The starting design was a 118-residue nanobody (VHH) that lay across a helical face and the adjoining strands of a NIPSNAP domain-containing protein. Every structure and binding outcome described here came from computation rather than experiment.

Target sequence: MITCVVHYKIDPDKLADFERFSRAWIYLVNKHKGQHHGYFLPSEGASDVALALFSFESLAAYEQYRTRFGKDKEFIAADKIRDESGCVIRYERTFMRPLLPNEVDGPPDGWQK

Starting nanobody: QVQLVESGGGLVRPGGSLRLSCAASGSVSRFDKMGWYRQAPGKQRELVARIYDSGVSDYADSVKGRFTISRDNAKNAVYLQMNSLKPEDTAVYYCNARLFDIPDYNYWGQGTQVTVSS

Here is the predicted structure of the unmutated complex.
Amino acid sequence: MITCVVHYKIDPDKLADFERFSRAWIYLVNKHKGQHHGYFLPSEGASDVALALFSFESLAAYEQYRTRFGKDKEFIAADKIRDESGCVIRYERTFMRPLLPNEVDGPPDGWQK
Amino acid sequence: QVQLVESGGGLVRPGGSLRLSCAASGSVSRFDKMGWYRQAPGKQRELVARIYDSGVSDYADSVKGRFTISRDNAKNAVYLQMNSLKPEDTAVYYCNARLFDIPDYNYWGQGTQVTVSS
Repeated sequence: MITCVVHYKIDPDKLADFERFSRAWIYLVNKHKGQHHGYFLPSEGASDVALALFSFESLAAYEQYRTRFGKDKEFIAADKIRDESGCVIRYERTFMRPLLPNEVDGPPDGWQK
Repeated sequence: QVQLVESGGGLVRPGGSLRLSCAASGSVSRFDKMGWYRQAPGKQRELVARIYDSGVSDYADSVKGRFTISRDNAKNAVYLQMNSLKPEDTAVYYCNARLFDIPDYNYWGQGTQVTVSS
């Protein structure tokens, strides 16, 4: 399993548009055999950055999901939110090995049982 | 290194036509999405038209029926046929292209001026 970590630079005046885009993208990742872990939006600190995390079984699975962007009507519609509003200034992706909460069964060894 | 080079801008009377061209210089994979944006003085940059490598395209409401976007995947080029031009179409037009790789690359041209005036 591999996690795509997306670092967004956003236009803070377009946060509502970014949330519409993000909600659509969560749905689409989950629909297309991914597992979305959430979008993380500005609260305190910088007003122009956001983070998204989602996972696939492998990089090969991620690449198959990505091939739908220019073909699937729902992906095209979600991508249109971004293009028309200009809410995303830029983004970067890194791929990381996840360690998720459901992989932890209790206190570490040597702590209270 | 990739550069996008626009051409075809100019001065035209209302009702006239122009054809914008944009091509990549350098060695680059076929872009996943290409498009045209425009910015008029005192306004924000706006999407005019976009086209995926699949051929699926979309337009701003203000240009539908008047503008046609097309692309040549072999040349990594995008075109905008602008018909029935209006003074409201006056702007700097920017070519945009995106390559959905790791990392994801988003390229902009320098812009070409389109002026619609009597």

Numbering runs sequentially along each chain, and residues belong to the binder unless assigned to the target. Lys33 in CDR1 and Arg50 in CDR2 formed salt bridges with target Asp79 and Asp83. Also in CDR2, Tyr52 and Val56 rested against target Ile76, while Ser54 hydrogen-bonded to the backbone of target Gly70. CDR3 placed Phe100 against target Arg66 and Phe69, then ran past target Tyr91, Arg93 and Phe95. At each step, a script introduced mutations into the best design so far, termed the incumbent.

## Step 1: V28I/P103L

V28I/P103L moved predicted binding upward, and the variant became the incumbent. In CDR3, Pro103 had only grazed target Arg93, whereas Leu103 packed against target Glu92. Phe100 moved onto target Arg82 and Tyr91, and Asp101 gained a backbone hydrogen bond to that tyrosine. Removing proline may have freed the loop to follow the strand, although a contribution from CDR1 position 28, without steady contact before or after, could not be excluded.

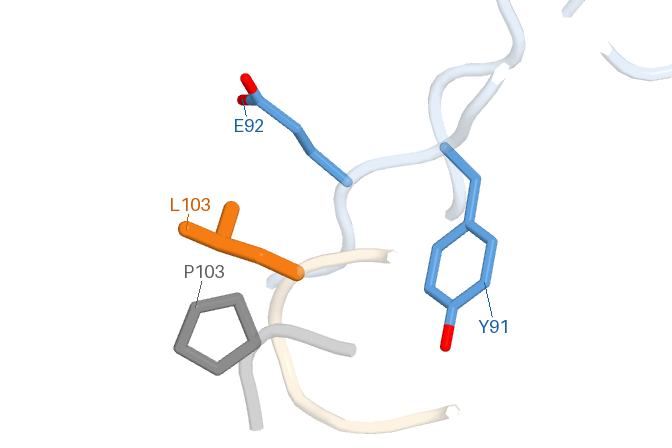
P103L beside target Tyr91 and Glu92, with the old side chain gray, the new one orange and target residues blue. The close-ups each come from a single predicted structure, whose polar contacts are dashed; some don't hold up in repeat predictions, and the text doesn't count them.

## Step 2: F100Y/I102A

The F100Y/I102A complex was predicted to be about as tight as that of the incumbent, which was retained. Within CDR3, Tyr100 left target Arg82 and Tyr91 for target Glu63, Arg66 and Thr67. Ala102 lost isoleucine's packing and its backbone pairing with target Arg93. A new salt bridge from Arg98 to target Asp79 may have helped compensate.

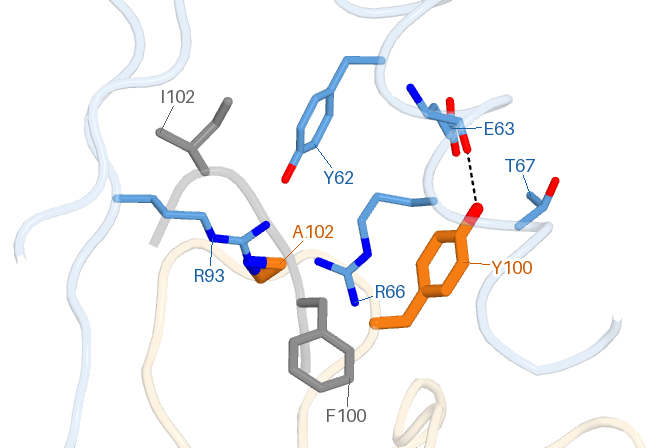
F100Y/I102A near target Glu63, Arg66, Thr67 and Arg93, with the old binder laid onto the new pose.

## Step 3: Y59F/D101T

Taken as a pair, Y59F/D101T appeared to disfavor modelled binding and was discarded. The pose shifted, and backbone hydrogen bonds disappeared between CDR2 position 59 and target Lys80, and between CDR3 position 101 and target Tyr91 and Arg93. Ile102 also lost its backbone pairing, suggesting that CDR3 had loosened from the strand.

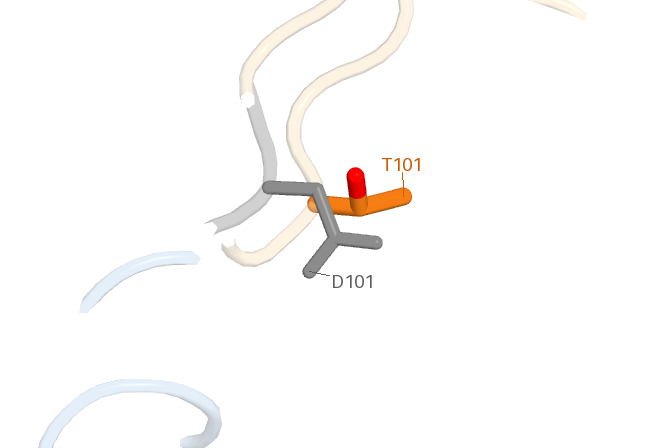
D101T, with the old binder laid onto the new pose.

## Step 4: F100Y/L103I

The F100Y/L103I variant was predicted to bind about as well as the incumbent and was not adopted. Tyr100 preserved the ring's packing and added a hydrogen bond to target Asp79, but β-branched Ile103 only brushed target Tyr91 and Glu92. Gain and loss may have cancelled.

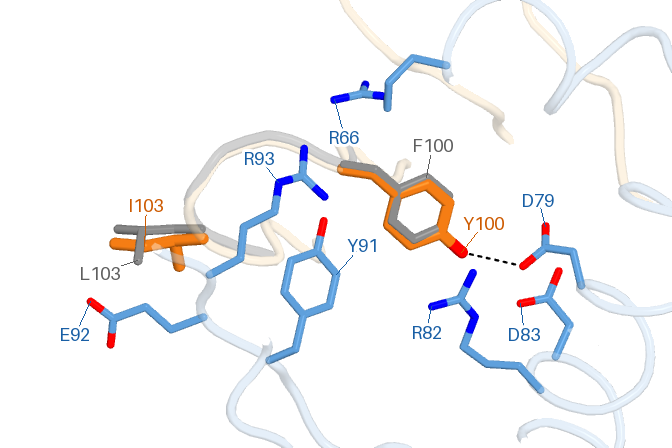
F100Y/L103I among target Asp79, Arg82, Tyr91 and Glu92.

## Step 5: Y52F/D104M

Computationally, the binder carrying Y52F/D104M bound more favorably than the incumbent and replaced it. Phe52 stayed against target Gly70 and Ile76, giving up tyrosine's hydrogen bond to target Asp79. In CDR3, Met104 kept aspartate's packing against target Arg90 and Tyr91, while Arg98 gained a salt bridge to target Asp83. Both replacements were less polar and perhaps cheaper to bury, but their effects were not separated.

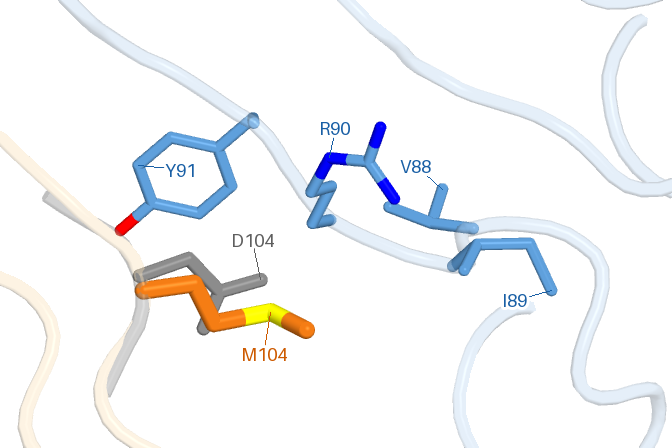
D104M beside target Val88, Ile89, Arg90 and Tyr91.

## Step 6: D32L/Y59F

The prediction placed D32L/Y59F level with the incumbent, which stood. Position 32 in CDR1 traded a salt bridge with target Arg66 for nonpolar contact with target Phe69, and Phe100 returned to its starting partners. Phe59 kept the backbone hydrogen bond to target Lys80, so the missing hydroxyl alone seemed unlikely to explain step 3.

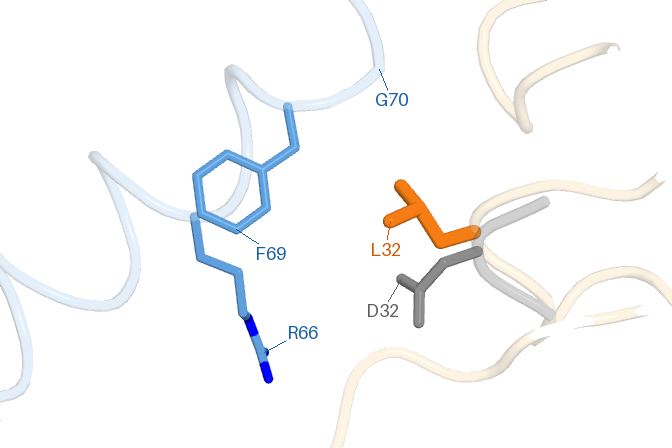
D32L near target Arg66, Phe69 and Gly70.

## Step 7: K33R/Y59M

With K33R/Y59M, the direction of predicted binding was downward, and the pair was dropped. Arg33 reproduced lysine's salt bridges and remained near the like-charged target Arg82, while Met59 kept the backbone bond. These contacts did not explain the decline, although Phe100 lost its packing against target Arg82 and its backbone bond to target Arg66.

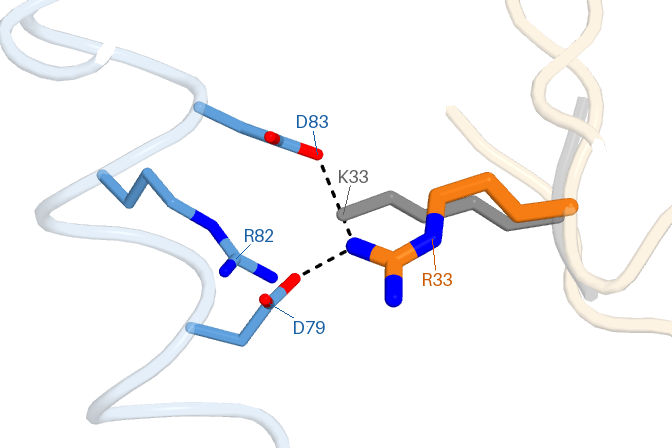
K33R facing target Asp79, Arg82 and Asp83.

## Step 8: Y59L/I102L

The modelled Y59L/I102L complex was about as tight as the incumbent's, so neither mutation was kept. Leu59 still bonded through its backbone to target Lys80, and Leu102 matched isoleucine in pairing with target Arg93 and touching target Phe95. Reliance on main-chain bonds plausibly made both sites tolerant.

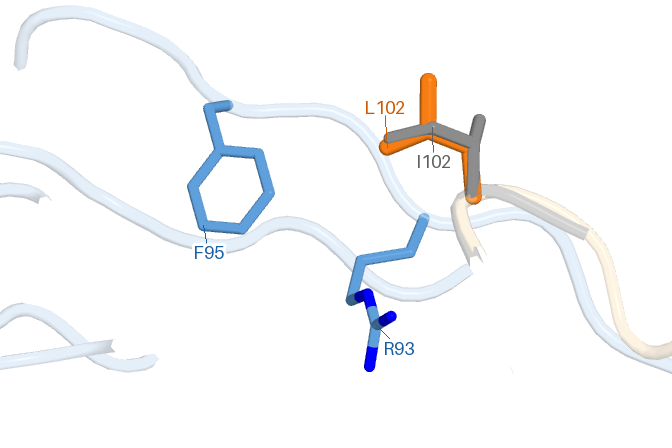
I102L beside target Arg93 and Phe95.

## Step 9: V56L/F100I

Taken together, V56L/F100I appeared to disfavor computed binding strongly and was rejected. Leu56 kept contact with target Ile76 and also reached target Lys71. Ile100 retained its backbone bond but no longer lay against target Arg82 and Tyr91, and Lys33 lost its bridge to target Asp79. A flat ring probably suited those planar target groups better than a branched chain, though Leu56 may have shared responsibility.

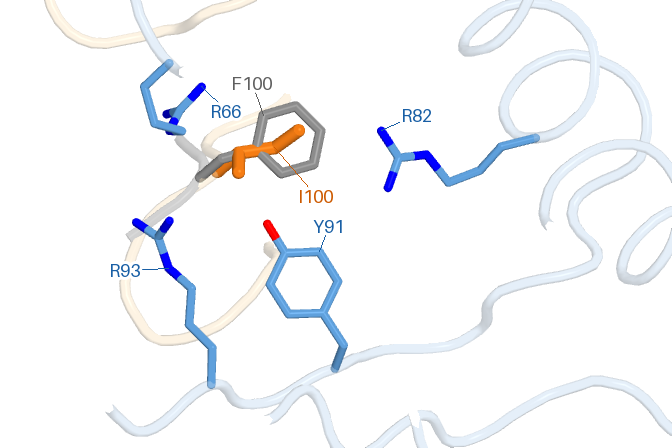
F100I near target Arg66, Arg82, Tyr91 and Arg93.

## Step 10: F100W/L103I

The F100W/L103I variant was expected to bind about as well as the incumbent, which remained. Trp100 rested on target Arg66 and Phe69 instead of target Arg82 and Tyr91, and Ile103 maintained contact with target Glu92. The larger ring apparently found an adequate alternative surface.

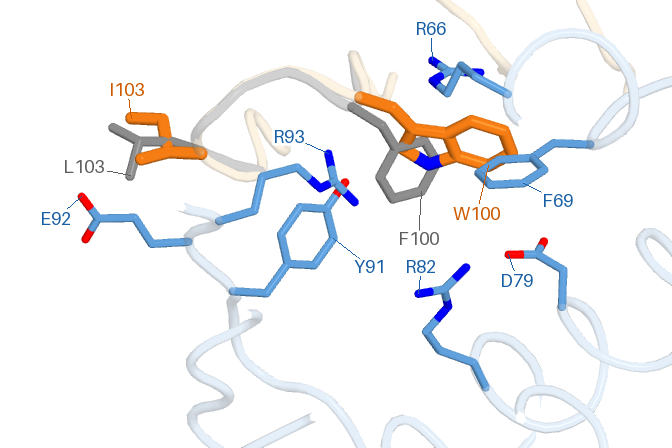
F100W/L103I among target Arg66, Phe69, Arg82, Tyr91 and Glu92.

## Step 11: R50N/Y59Q

Computationally, R50N/Y59Q bound far less favorably than the incumbent and was set aside. Arg50 had bridged target Asp79 and Asp83 and hydrogen-bonded to the backbone of target Ile76. Short, neutral Asn50 scarcely reached target Asp83, and Gln59 lost the backbone bond to target Lys80. New salt bridges from Asp58 and Arg98 seemed insufficient compensation.

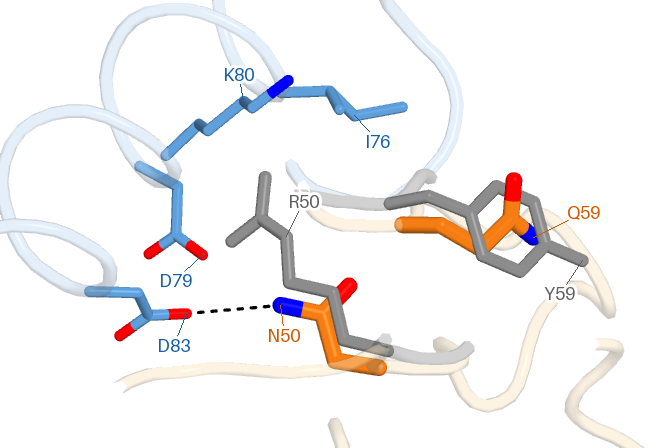
R50N/Y59Q opposite target Ile76, Asp79, Lys80 and Asp83.

## Step 12: R50T/I102L

Modelling placed R50T/I102L far below the incumbent, and it was discarded. Thr50 made no lasting target contact, whereas Leu102 preserved isoleucine's interactions. Since I102L had been tolerated alongside Y59L in the same background, the likelier cause was loss of the long, positive side chain serving both target aspartates.

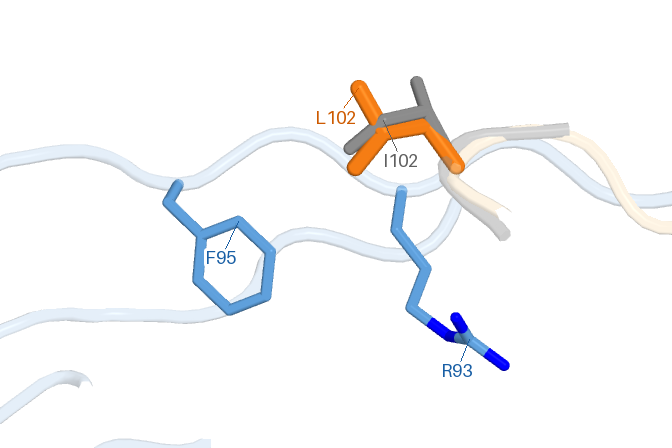
I102L with target Arg93 and Phe95.

## Step 13: F100Y/I102A

F100Y/I102A shifted predicted binding upward and was carried forward. Unlike in step 2, Tyr100 stayed against target Arg82 and Tyr91, adding a hydrogen bond to that arginine. Ala102 gave up target Phe95 but kept its backbone pairing with target Arg93, to which Asp101 gained a salt bridge. Met104 lost its backbone pairing with target Tyr91. The same pair had been neutral before Y52F/D104M, so its value depended on the background.

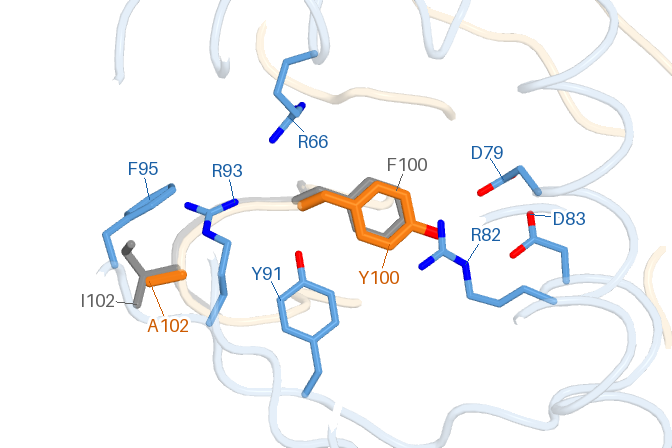
F100Y/I102A among target Arg82, Tyr91, Arg93 and Phe95.

## Step 14: F52R/A102T

The F52R/A102T complex was predicted to be far weaker than the incumbent's and was rejected. No reliable pose emerged, leaving the new contacts unknown. Phe52 had covered target Gly70 and Ile76, a nonpolar patch presumably ill suited to arginine, while Thr102 might have disturbed the pairing with target Arg93.

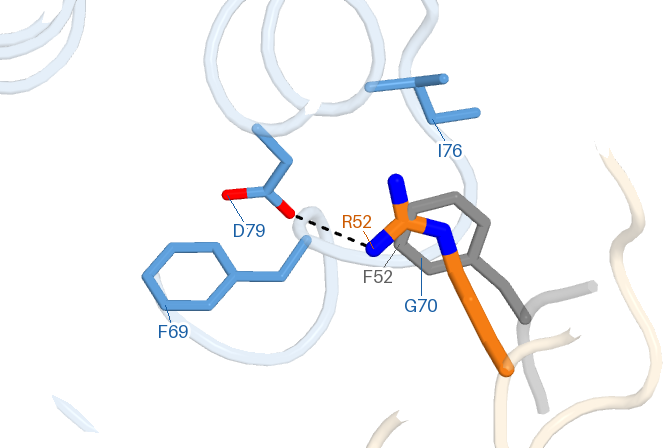
F52R near target Phe69, Gly70, Ile76 and Asp79.

## Step 15: F52I/S54F

In combination, F52I/S54F appeared to weaken predicted binding greatly and was not kept. The variant could not be placed with confidence. Isoleucine removed the flat ring at position 52, and phenylalanine replaced a small hydrogen-bond donor beside target Gly70 and Lys71. Either could have spoiled the fit of CDR2.

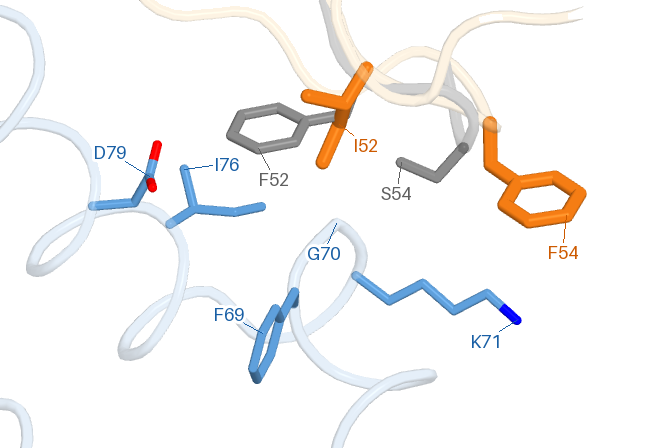
F52I/S54F laid onto the earlier design's pose, near target Gly70, Lys71 and Ile76.

## Step 16: R50Y/D101A

The R50Y/D101A variant was predicted to bind far worse, leaving the incumbent in place. Its pose was uncertain. The mutations removed the charges that had paired Arg50 with target Asp79 and Asp83, and Asp101 with target Arg93, plausibly loosening CDR2 and CDR3 at once.

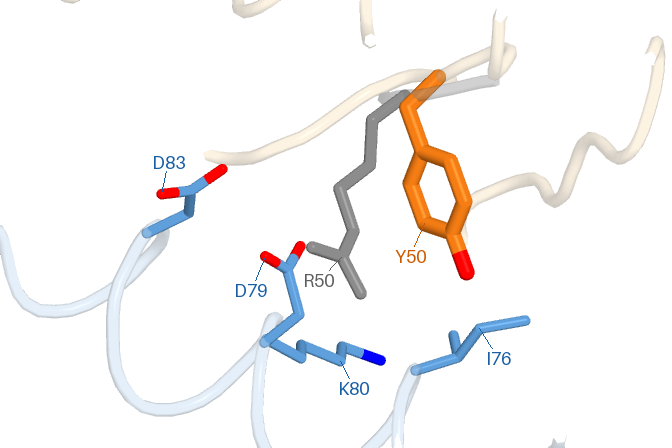
R50Y near target Ile76, Asp79, Lys80 and Asp83.

## Step 17: F52N/A102Q

In the calculations, F52N/A102Q bound much less favorably than the incumbent and was dropped. Without a dependable pose, any explanation was tentative. Small, polar Asn52 may have covered target Ile76 poorly, or Gln102 may have unsettled CDR3 beside target Arg93.

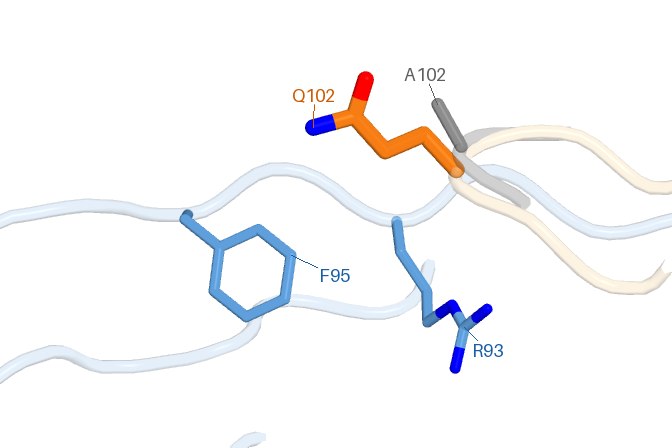
A102Q near target Arg93 and Phe95.

## Step 18: S54G/R98S

The prediction put S54G/R98S far below the incumbent, which was retained. Neither new residue held a target contact. Ser54 had bonded to target Gly70, and CDR3 Arg98 had bridged target Asp83 despite the nearby positive charge of target Arg82. Asp101 also lost its salt bridge. These losses probably outweighed any relief from repulsion.

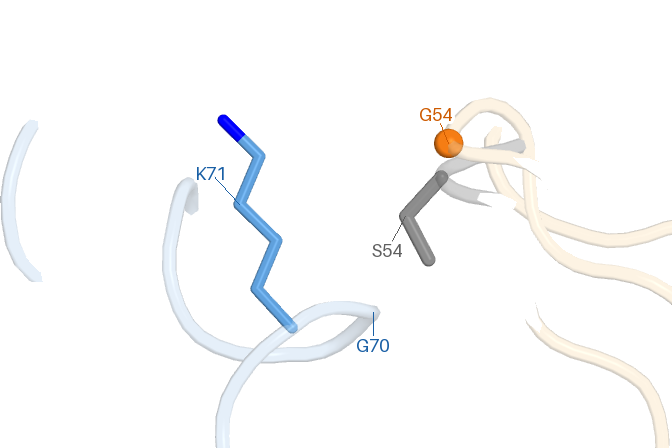
S54G beside target Gly70 and Lys71.

## Step 19: D58Q/Y100T

D58Q/Y100T sent predicted binding sharply downward and was rejected. No trustworthy pose was obtained. Asp58 in CDR2 had lain against target Lys80, and Tyr100 against target Arg82 and Tyr91. As in step 9, the decline accompanied loss of the aromatic ring, but the second mutation prevented firm attribution.

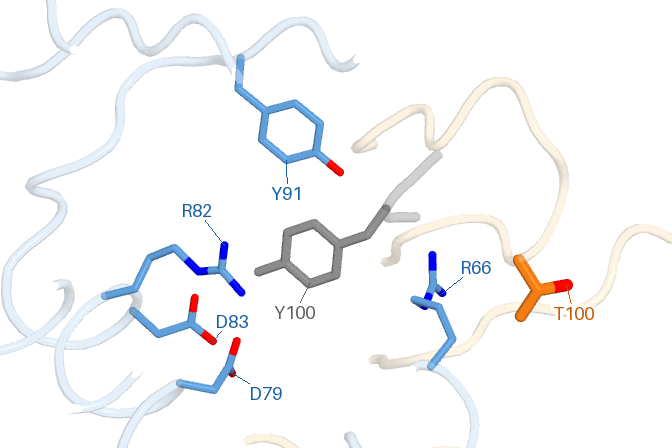
Y100T laid onto the earlier design's pose, near target Arg66, Arg82 and Tyr91.

## The final design and the target's preferences

The best design arose at step 13 and carried V28I/Y52F/F100Y/I102A/P103L/D104M. It was predicted to bind far better than the start, with a confidently modelled interface.

Final nanobody: QVQLVESGGGLVRPGGSLRLSCAASGSISRFDKMGWYRQAPGKQRELVARIFDSGVSDYADSVKGRFTISRDNAKNAVYLQMNSLKPEDTAVYYCNARLYDALMYNYWGQGTQVTVSS

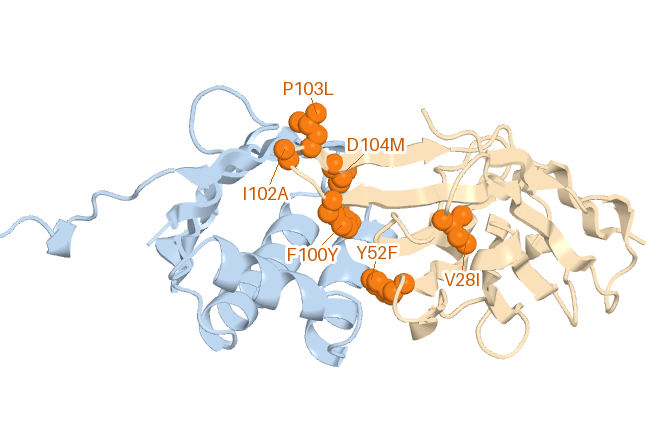
The final complex, with the target pale blue, the binder pale orange and side chains that differ from the start as orange spheres.

The predictions favored long, positive side chains opposite target Asp79 and Asp83, most clearly Arg50, supported by Lys33 and Arg98. Near target Gly70 and Ile76, they favored an aromatic ring at position 52 and a small hydrogen-bond donor at 54. In CDR3, they favored an aromatic residue at 100, ultimately tyrosine, and a backbone able to bond with target Tyr91 and Arg93, accompanied by acidic Asp101 and nonpolar Leu103 and Met104. Position 102 accommodated isoleucine, leucine or alanine.

The predictions argued against neutral residues at 50, nonaromatic residues at 52 or 100, and replacement of Ser54 or Asp101. Because mutations always came in pairs, these preferences remained inferences, and they could depend on the surrounding sequence.